Client: The target is a thioredoxin-like domain-containing protein from an unclassified Brevundimonas, possibly just one domain of it.

Target sequence: MLHSRREIVAGLGAAAVVPDTPRDFGGLAGQSHLRLGRSGPVAARLETSVDFLLIYYGAAWCGPCRIFMPTLKAAYPSLAGGRHRTEVVYVGDDNSHAATLDYASQTGMPWLIAPHAMARRSRFLSRLRGRSLPGMVLLNRNGGIETTSWARPDDSRPYQALERILAKVR

Starting binder: SEEAEKDIRERIKLNAAVEDVPLTKEQKKELNELQEKYFAQTNALRKAPPEEQRKALRAFIKELRELVKKILS

Folding the sequences together gives this model.
Amino acid sequence: MLHSRREIVAGLGAAAVVPDTPRDFGGLAGQSHLRLGRSGPVAARLETSVDFLLIYYGAAWCGPCRIFMPTLKAAYPSLAGGRHRTEVVYVGDDNSHAATLDYASQTGMPWLIAPHAMARRSRFLSRLRGRSLPGMVLLNRNGGIETTSWARPDDSRPYQALERILAKVR
Amino acid sequence: SEEAEKDIRERIKLNAAVEDVPLTKEQKKELNELQEKYFAQTNALRKAPPEEQRKALRAFIKELRELVKKILS
């Protein structure tokens, strides 16, 4: 321990000693997601070349989410092909796995989709969101928040967030 | 294309400009109706030539710009 410190300093903070937070987007990179393939959803993982992960919180039953989706889809090439490669994952507050997949298919989501069980059970994903939809959180590799759309839990501003995100990553 | 990216950025900027404005019930209704109209148009045009899709987008942006200007005036 101590060739750390001051090795290991005060530890506490010695840079050379302790690996930082795993660079796995809060554990999300190690989990299997879905992506729409030619014949339906297929398993997919976050690619190691991704610099940022944009979590898109929505639901099939959410009217404002439906209205916002075309804007996010239009921005996706700039996110995925920007200077700092950014992937998107849909995390749905949908009623079932089938509801999530039907919504993704009907809207032609070009990005990753969190399986319903992951969306419901992940405490990490739950802690990041507010109470209103749609919402977005941009994560760095360490799982830290770069940008959130929620000014307050009930006040999500996804268009303002998307503007800031594009300025950062393209 | 540069033109397409410019249209997308303007669309985002216009929506962002009123996102935190305390809109009246009538202004919320107007904005929602315009967005729903465009959403329906994109569904109707999904297999149309790209140029027709771009015309619809630019008409929507023009209407959105006018509504945002009215709201902020």

Consultant: The structures here are modeled, so every effect on binding is a prediction rather than a measurement.

Client: Is the interaction with the target likely to be reinforced by the binder swaps A16G and E36D?

Consultant: No, likely badly undermined. A16, in the binder's first helix, sits against target Y159 and Q160, with a backbone hydrogen bond to Q160. E36, in the second helix, forms a salt bridge with target R66 and touches I67. The binder docks differently, and neither replacement holds a contact. Glycine can loosen a helix and aspartate has less reach, so either could be responsible.

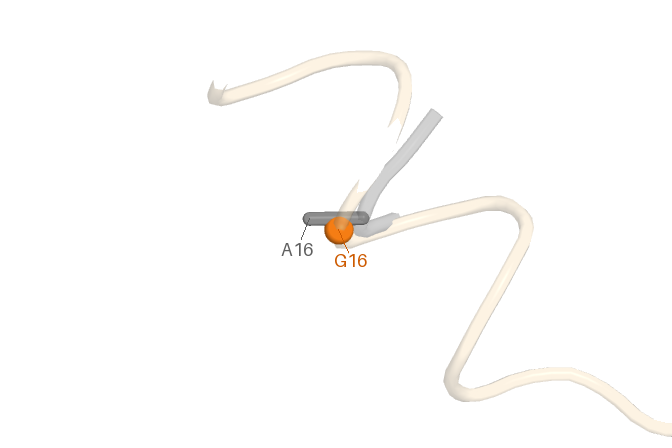
A16G, with the old binder laid onto the new pose and no target residue close enough to draw; close-ups show old side chains gray, new ones orange and target residues blue. Each close-up shows one of several predicted models, with close polar atoms joined by dashes; the discussion ignores those that don't recur across predictions.

Client: Does binding get worse or better with the E19F variant?

Consultant: Much worse, most likely. E19, in the loop after the first helix, lies along target R157, P158, Y159 and Q160, hydrogen-bonding to the backbone of the last two. Phenylalanine's ring cannot make those bonds and finds no stable contact. The pose shifts, and binder R11 and A16 lose their hydrogen bonds too, suggesting that E19 anchors its neighbors.

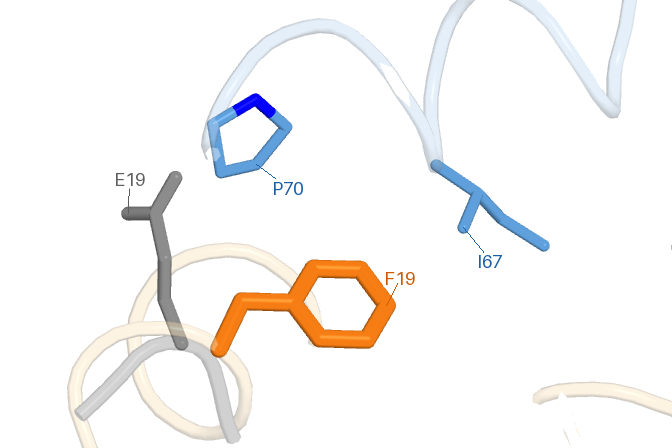
E19F with target I67 and P70, the old binder laid onto the new pose.

Client: How do N15S and D20Y look for binding?

Consultant: Poor; predicted binding deteriorates sharply. In the first helix, S15 still touches target Y159, as N15 does. In the loop, Y20 stays against target R157 but gives up D20's salt bridge to it and hydrogen bond to Q160. The pose shifts, taking binder E19 off target P158. I suspect the lost charge, though the swaps come together.

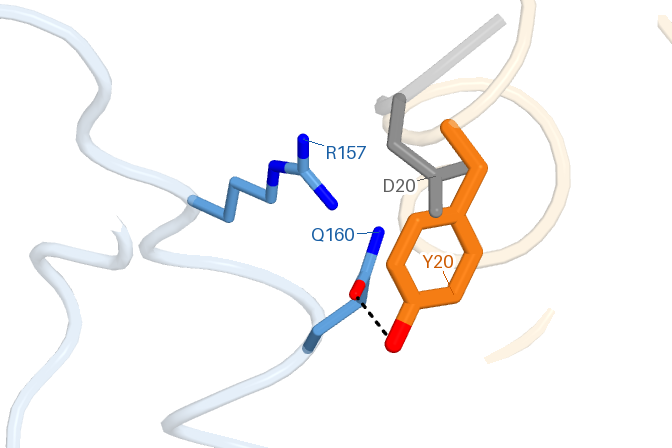
D20Y with target R157 and Q160.

Client: Could you check whether I12V with A16I gives the target a stronger partner than the running best?

Consultant: No, a far weaker one is predicted. I12, in the first helix, nestles against target T71, L162 and E163, with A16 a turn along. In the shifted pose, neither V12 nor I16 keeps steady contact. Shrinking one side chain while enlarging the other may spoil how the helix lies on the target.

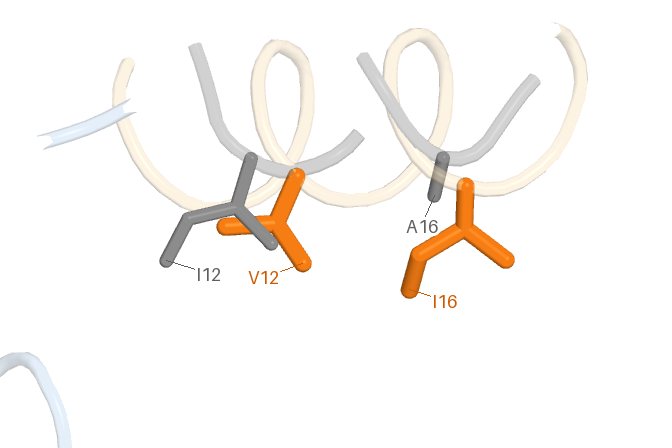
I12V and A16I, the old binder laid onto the new pose, with no target residue near enough to draw.

Client: Is the interaction likely to be reinforced by E19K?

Consultant: No, likely severely undermined. This variant has no reliable pose, so its contacts are unknown. Lysine replaces a carboxylate suited to the target's backbone NH groups with a positive charge, which nearby target R157 would probably repel.

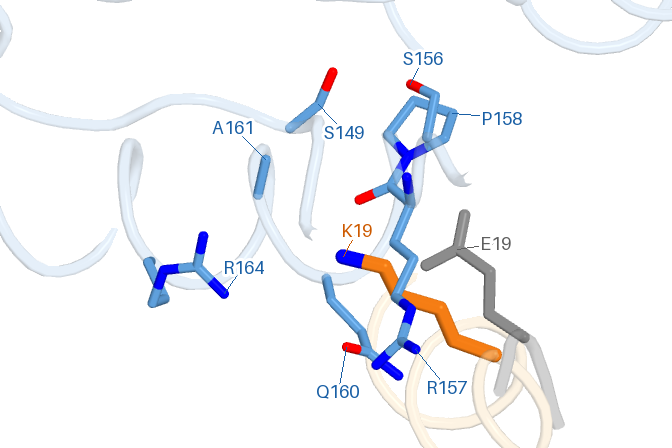
E19K laid onto the earlier design's pose, with target residues including R157, P158 and Q160.

Client: Does binding get worse or better with R9K and A16I?

Consultant: Far worse, most likely. R9, in the first helix, rests against target R170 despite their like charges; K9 keeps the charge and loses the contact. I16 touches target Y159, Q160 and E163, but A16's backbone hydrogen bond is gone, and the shifted pose takes binder E19 off target P158. A branched side chain may hold the helix too far out, though R9K could contribute.

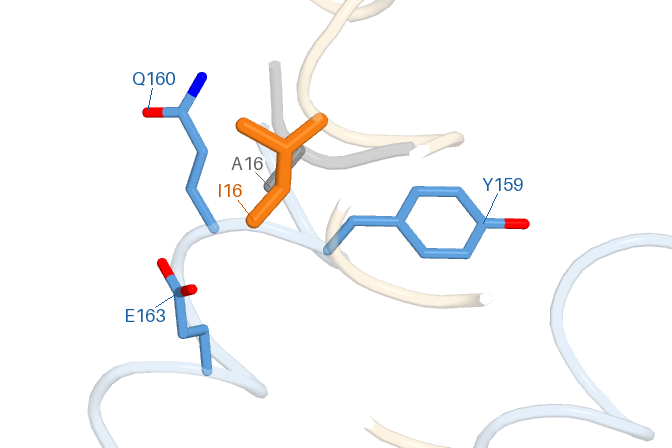
A16I with target Y159, Q160 and E163.

Client: How do R9Q and D20P look?

Consultant: Poor; binding is expected to fall steeply. The binder sits differently, with Q9 away from target R170 and only grazing Q106. P20 loses D20's hold on target R157 and Q160. Proline removes the charge and constrains the loop, which may outweigh any relief from repulsion at position 9.

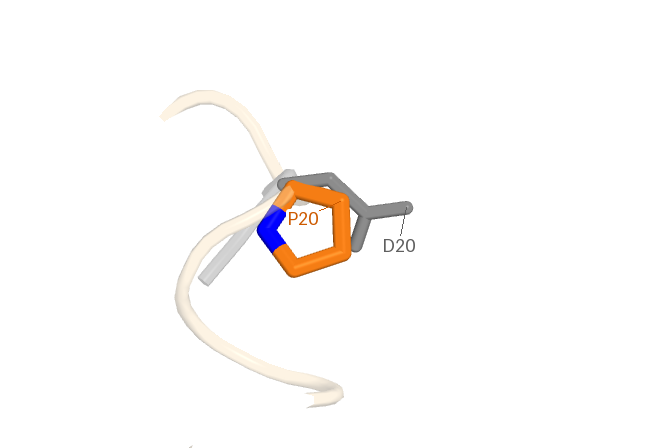
D20P, the old binder laid onto the new pose, with no target residue in drawing range.

Client: Would I12D with P50E give the target a stronger partner than the running best?

Consultant: No, a much weaker one is expected, with no dependable pose. P50, in the third helix, has no steady target contact to lose. I12D is therefore the likelier culprit, putting a negative charge where isoleucine meets the target's greasy L162 and acidic E163.

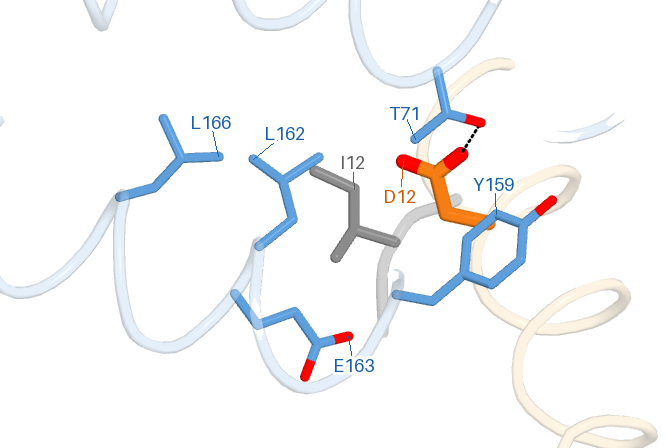
I12D with target T71, Y159, L162, E163 and L166.

Client: Is the interaction likely to be reinforced by I12V and E19D?

Consultant: No, likely greatly undermined. V12 keeps target L162 and E163 but loses T71. D19 preserves the backbone hydrogen bonds to target Y159 and Q160 but loses P158, while binder N32 picks up target I67. Each swap removes just one carbon, so exact reach may matter at one or both positions.

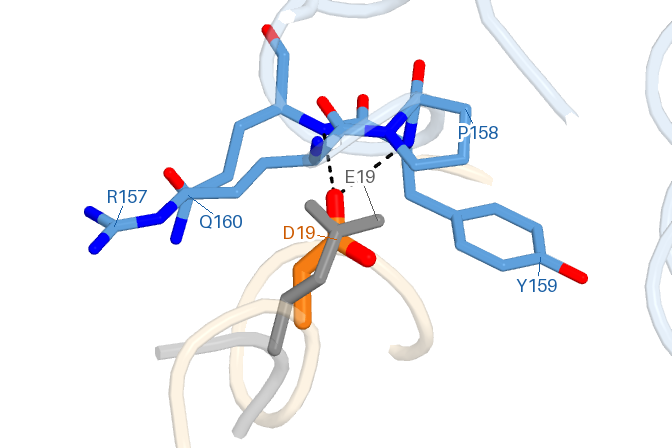
E19D with target R157, P158, Y159 and Q160.

Client: Is binding worse or better with I12Y and E19W?

Consultant: Much worse, most likely. The binder adopts another pose, where Y12 leaves its usual partners for target P70, and W19 keeps only target Y159, without the hydrogen bonds. Large rings seem ill suited to at least one of these sites.

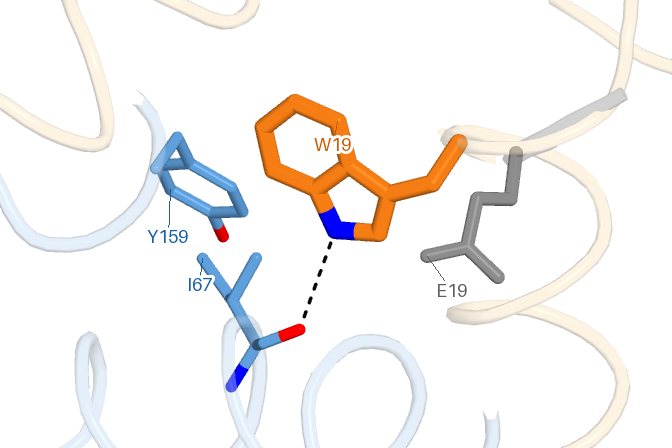
E19W with target I67 and Y159, the old binder laid onto the new pose.

Client: How does D20L look for binding?

Consultant: Poor; modeled binding deteriorates heavily. Leucine is close to aspartate in shape but can form neither the salt bridge to target R157 nor the hydrogen bond to Q160. It makes no lasting contact, and the binder docks differently. This lone swap suggests that the loop needs its acid here.

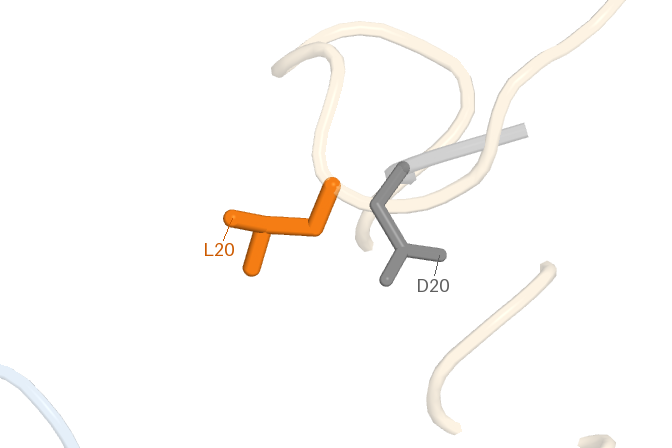
D20L, the old binder laid onto the new pose, with no target residue close enough to show.

Client: Could you check whether K13H makes a stronger partner than the running best?

Consultant: No, a far weaker one is predicted. K13, in the first helix, only brushes target E163, while H13 has no steady contact and the pose changes. Lysine's positive charge may help near that acid, but so faint a contact does not explain so large a loss.

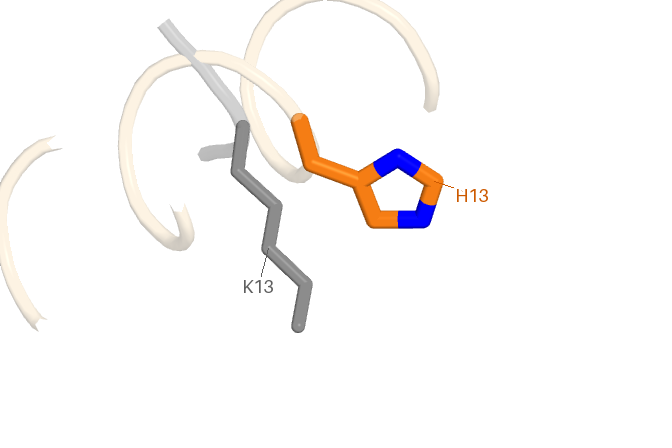
K13H, the old binder laid onto the new pose, with no target residue near enough to appear.

Client: Is the interaction likely to be reinforced by Q35R and F39M?

Consultant: Yes, likely reinforced, and this variant becomes the running best. Both sit in the second helix. R35 rests on target I67, as Q35 does. M39 touches target R66 and P70 more lightly than F39, and binder E36 loses target I67. Long, flexible side chains might settle more easily here, but the contacts show no clear gain, and neither swap can be credited alone.

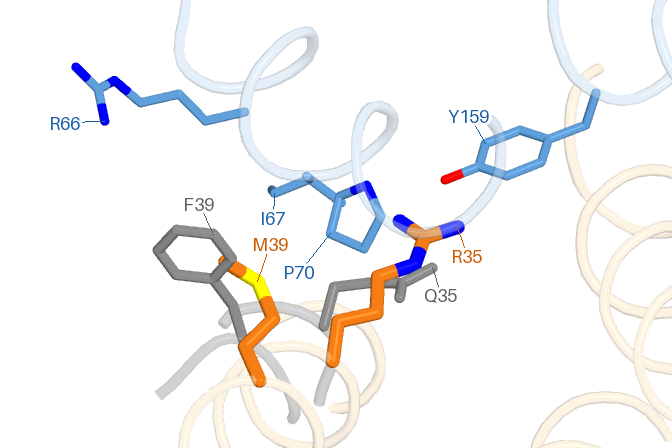
F39M and Q35R with target R66, I67, P70 and Y159.

Client: With those carried forward, does binding get worse or better with R11K and E19D?

Consultant: Far worse, most likely. R11, in the first helix, hydrogen-bonds to target T71, whereas K11 only skims I67. The binder repositions, and D19 bonds to target T71 instead of the Y159 and Q160 backbone. Both variants carrying D19 fare badly, hinting that charge without glutamate's length is insufficient, though neither isolates it.

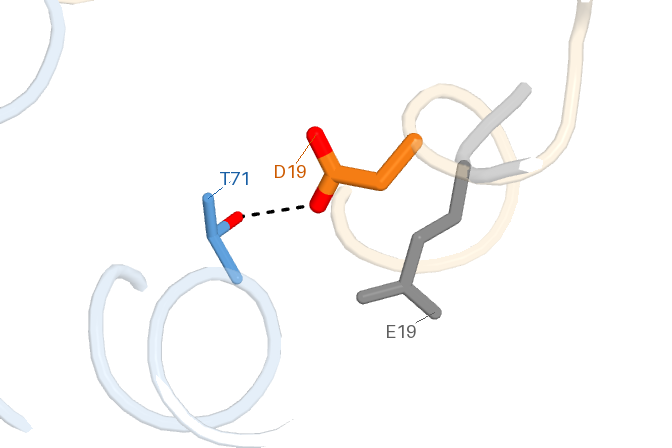
E19D with target T71, the old binder laid onto the new pose.

Client: How do E19F and D20T look?

Consultant: Poor; predicted binding drops drastically, and no trustworthy pose emerges. These swaps remove both loop acids, the one bonding to the target's backbone and the one pairing with its R157. Neither phenylalanine nor threonine offers a charge in return.

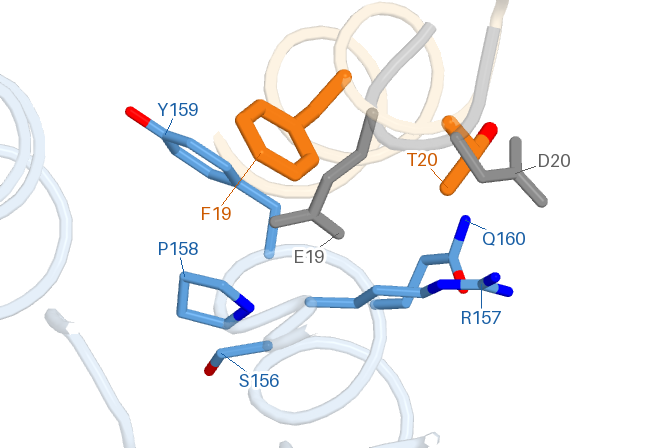
E19F and D20T laid onto the earlier design's pose, with target S156, R157, P158, Y159 and Q160.

Client: Would R11Y give the target a stronger partner than the running best?

Consultant: Yes, a stronger one is predicted, and it becomes the running best, keeping R35 and M39. Y11 gives up arginine's hydrogen bond to target T71 and makes only glancing contact there. However, binder I8 now reaches target T71, and binder E5 touches and hydrogen-bonds to target S78. The benefit looks indirect, perhaps from a better seating of the first helix's early turns.

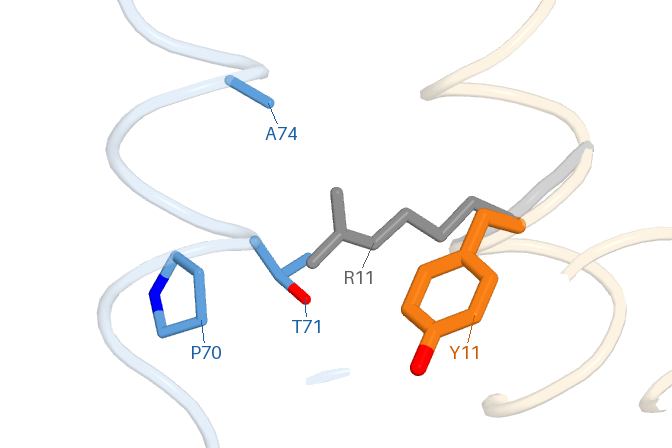
R11Y with target P70, T71 and A74.

Client: Is the interaction likely to be reinforced by E19F on this background?

Consultant: No, likely badly undermined, with no convincing pose. Phenylalanine again removes the group that bonds to the backbone of target Y159 and Q160, and the gains elsewhere apparently cannot compensate.

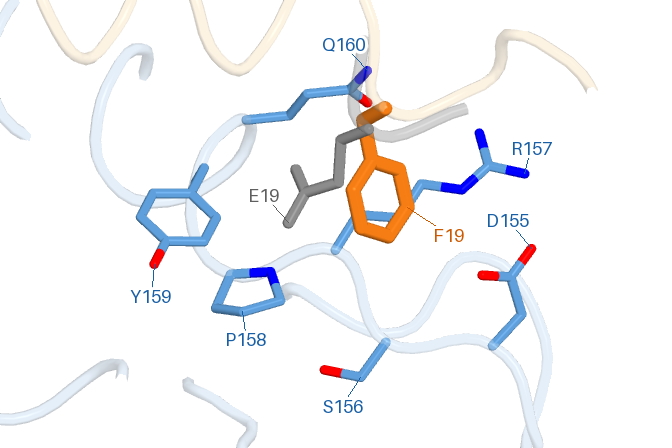
E19F laid onto the earlier design's pose, with target residues including R157, P158, Y159 and Q160.

Client: Does binding get worse or better with R35E and E36P?

Consultant: Much worse, most likely. In the running best, R35 lies against target I67 and Y159, and E36 touches I67 again. E35 scarcely reaches I67, and P36 has no steady contact. Binder E5 also slips off target S78, and I8 off T71. Proline may distort the second helix, but its effect cannot be separated from the charge reversal.

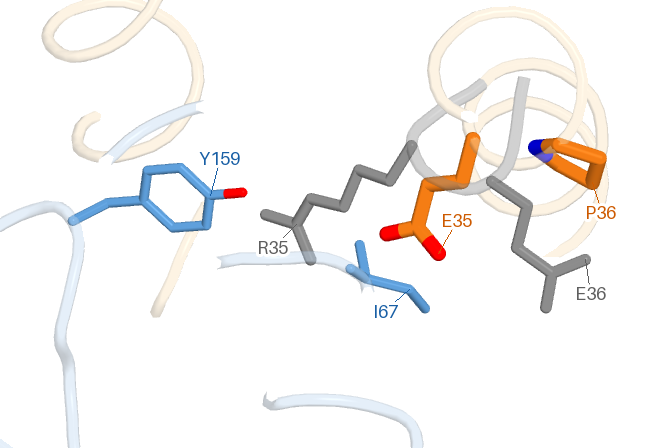
R35E and E36P with target I67 and Y159.

Client: Which design is best overall?

Consultant: The one carrying R11Y, Q35R and F39M. It is predicted to bind far better than the starting binder, with a confidently modeled interface.

Final binder: SEEAEKDIREYIKLNAAVEDVPLTKEQKKELNELREKYMAQTNALRKAPPEEQRKALRAFIKELRELVKKILS

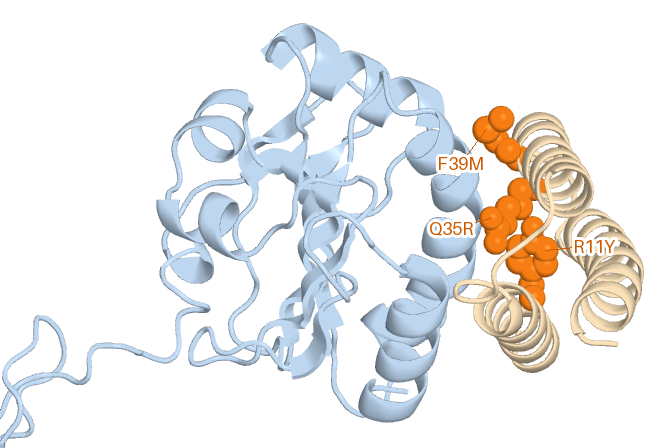
The final complex, target pale blue and binder pale orange, with side chains that differ from the start as orange spheres.

Client: What does this target want from a binder?

Consultant: Above all, the predictions favor an acidic loop: glutamate at binder position 19 for the backbone of target Y159 and Q160, and aspartate at 20 for target R157 and Q160.

Along the first helix, they favor hydrophobic I12 against target T71, L162 and E163, and small A16 against Y159 and Q160, though both are changed only alongside other swaps. K13 is worth keeping near target E163, and tyrosine is preferred to arginine at 11. Binder E5, I8 and N15 add contacts with target S78, A74 and Y159, respectively.

On the second helix, they favor long, flexible R35 and M39 as a pair, which together with E36, Y38 and T42 cover the target's R66, I67 and P70.

They argue against aromatic or positive side chains at 19, losing the acid at 20, and histidine at 13. Less certainly, they disfavor shortening E19, changing the size or charge of 12, glycine or branching at 16, and proline within the second helix.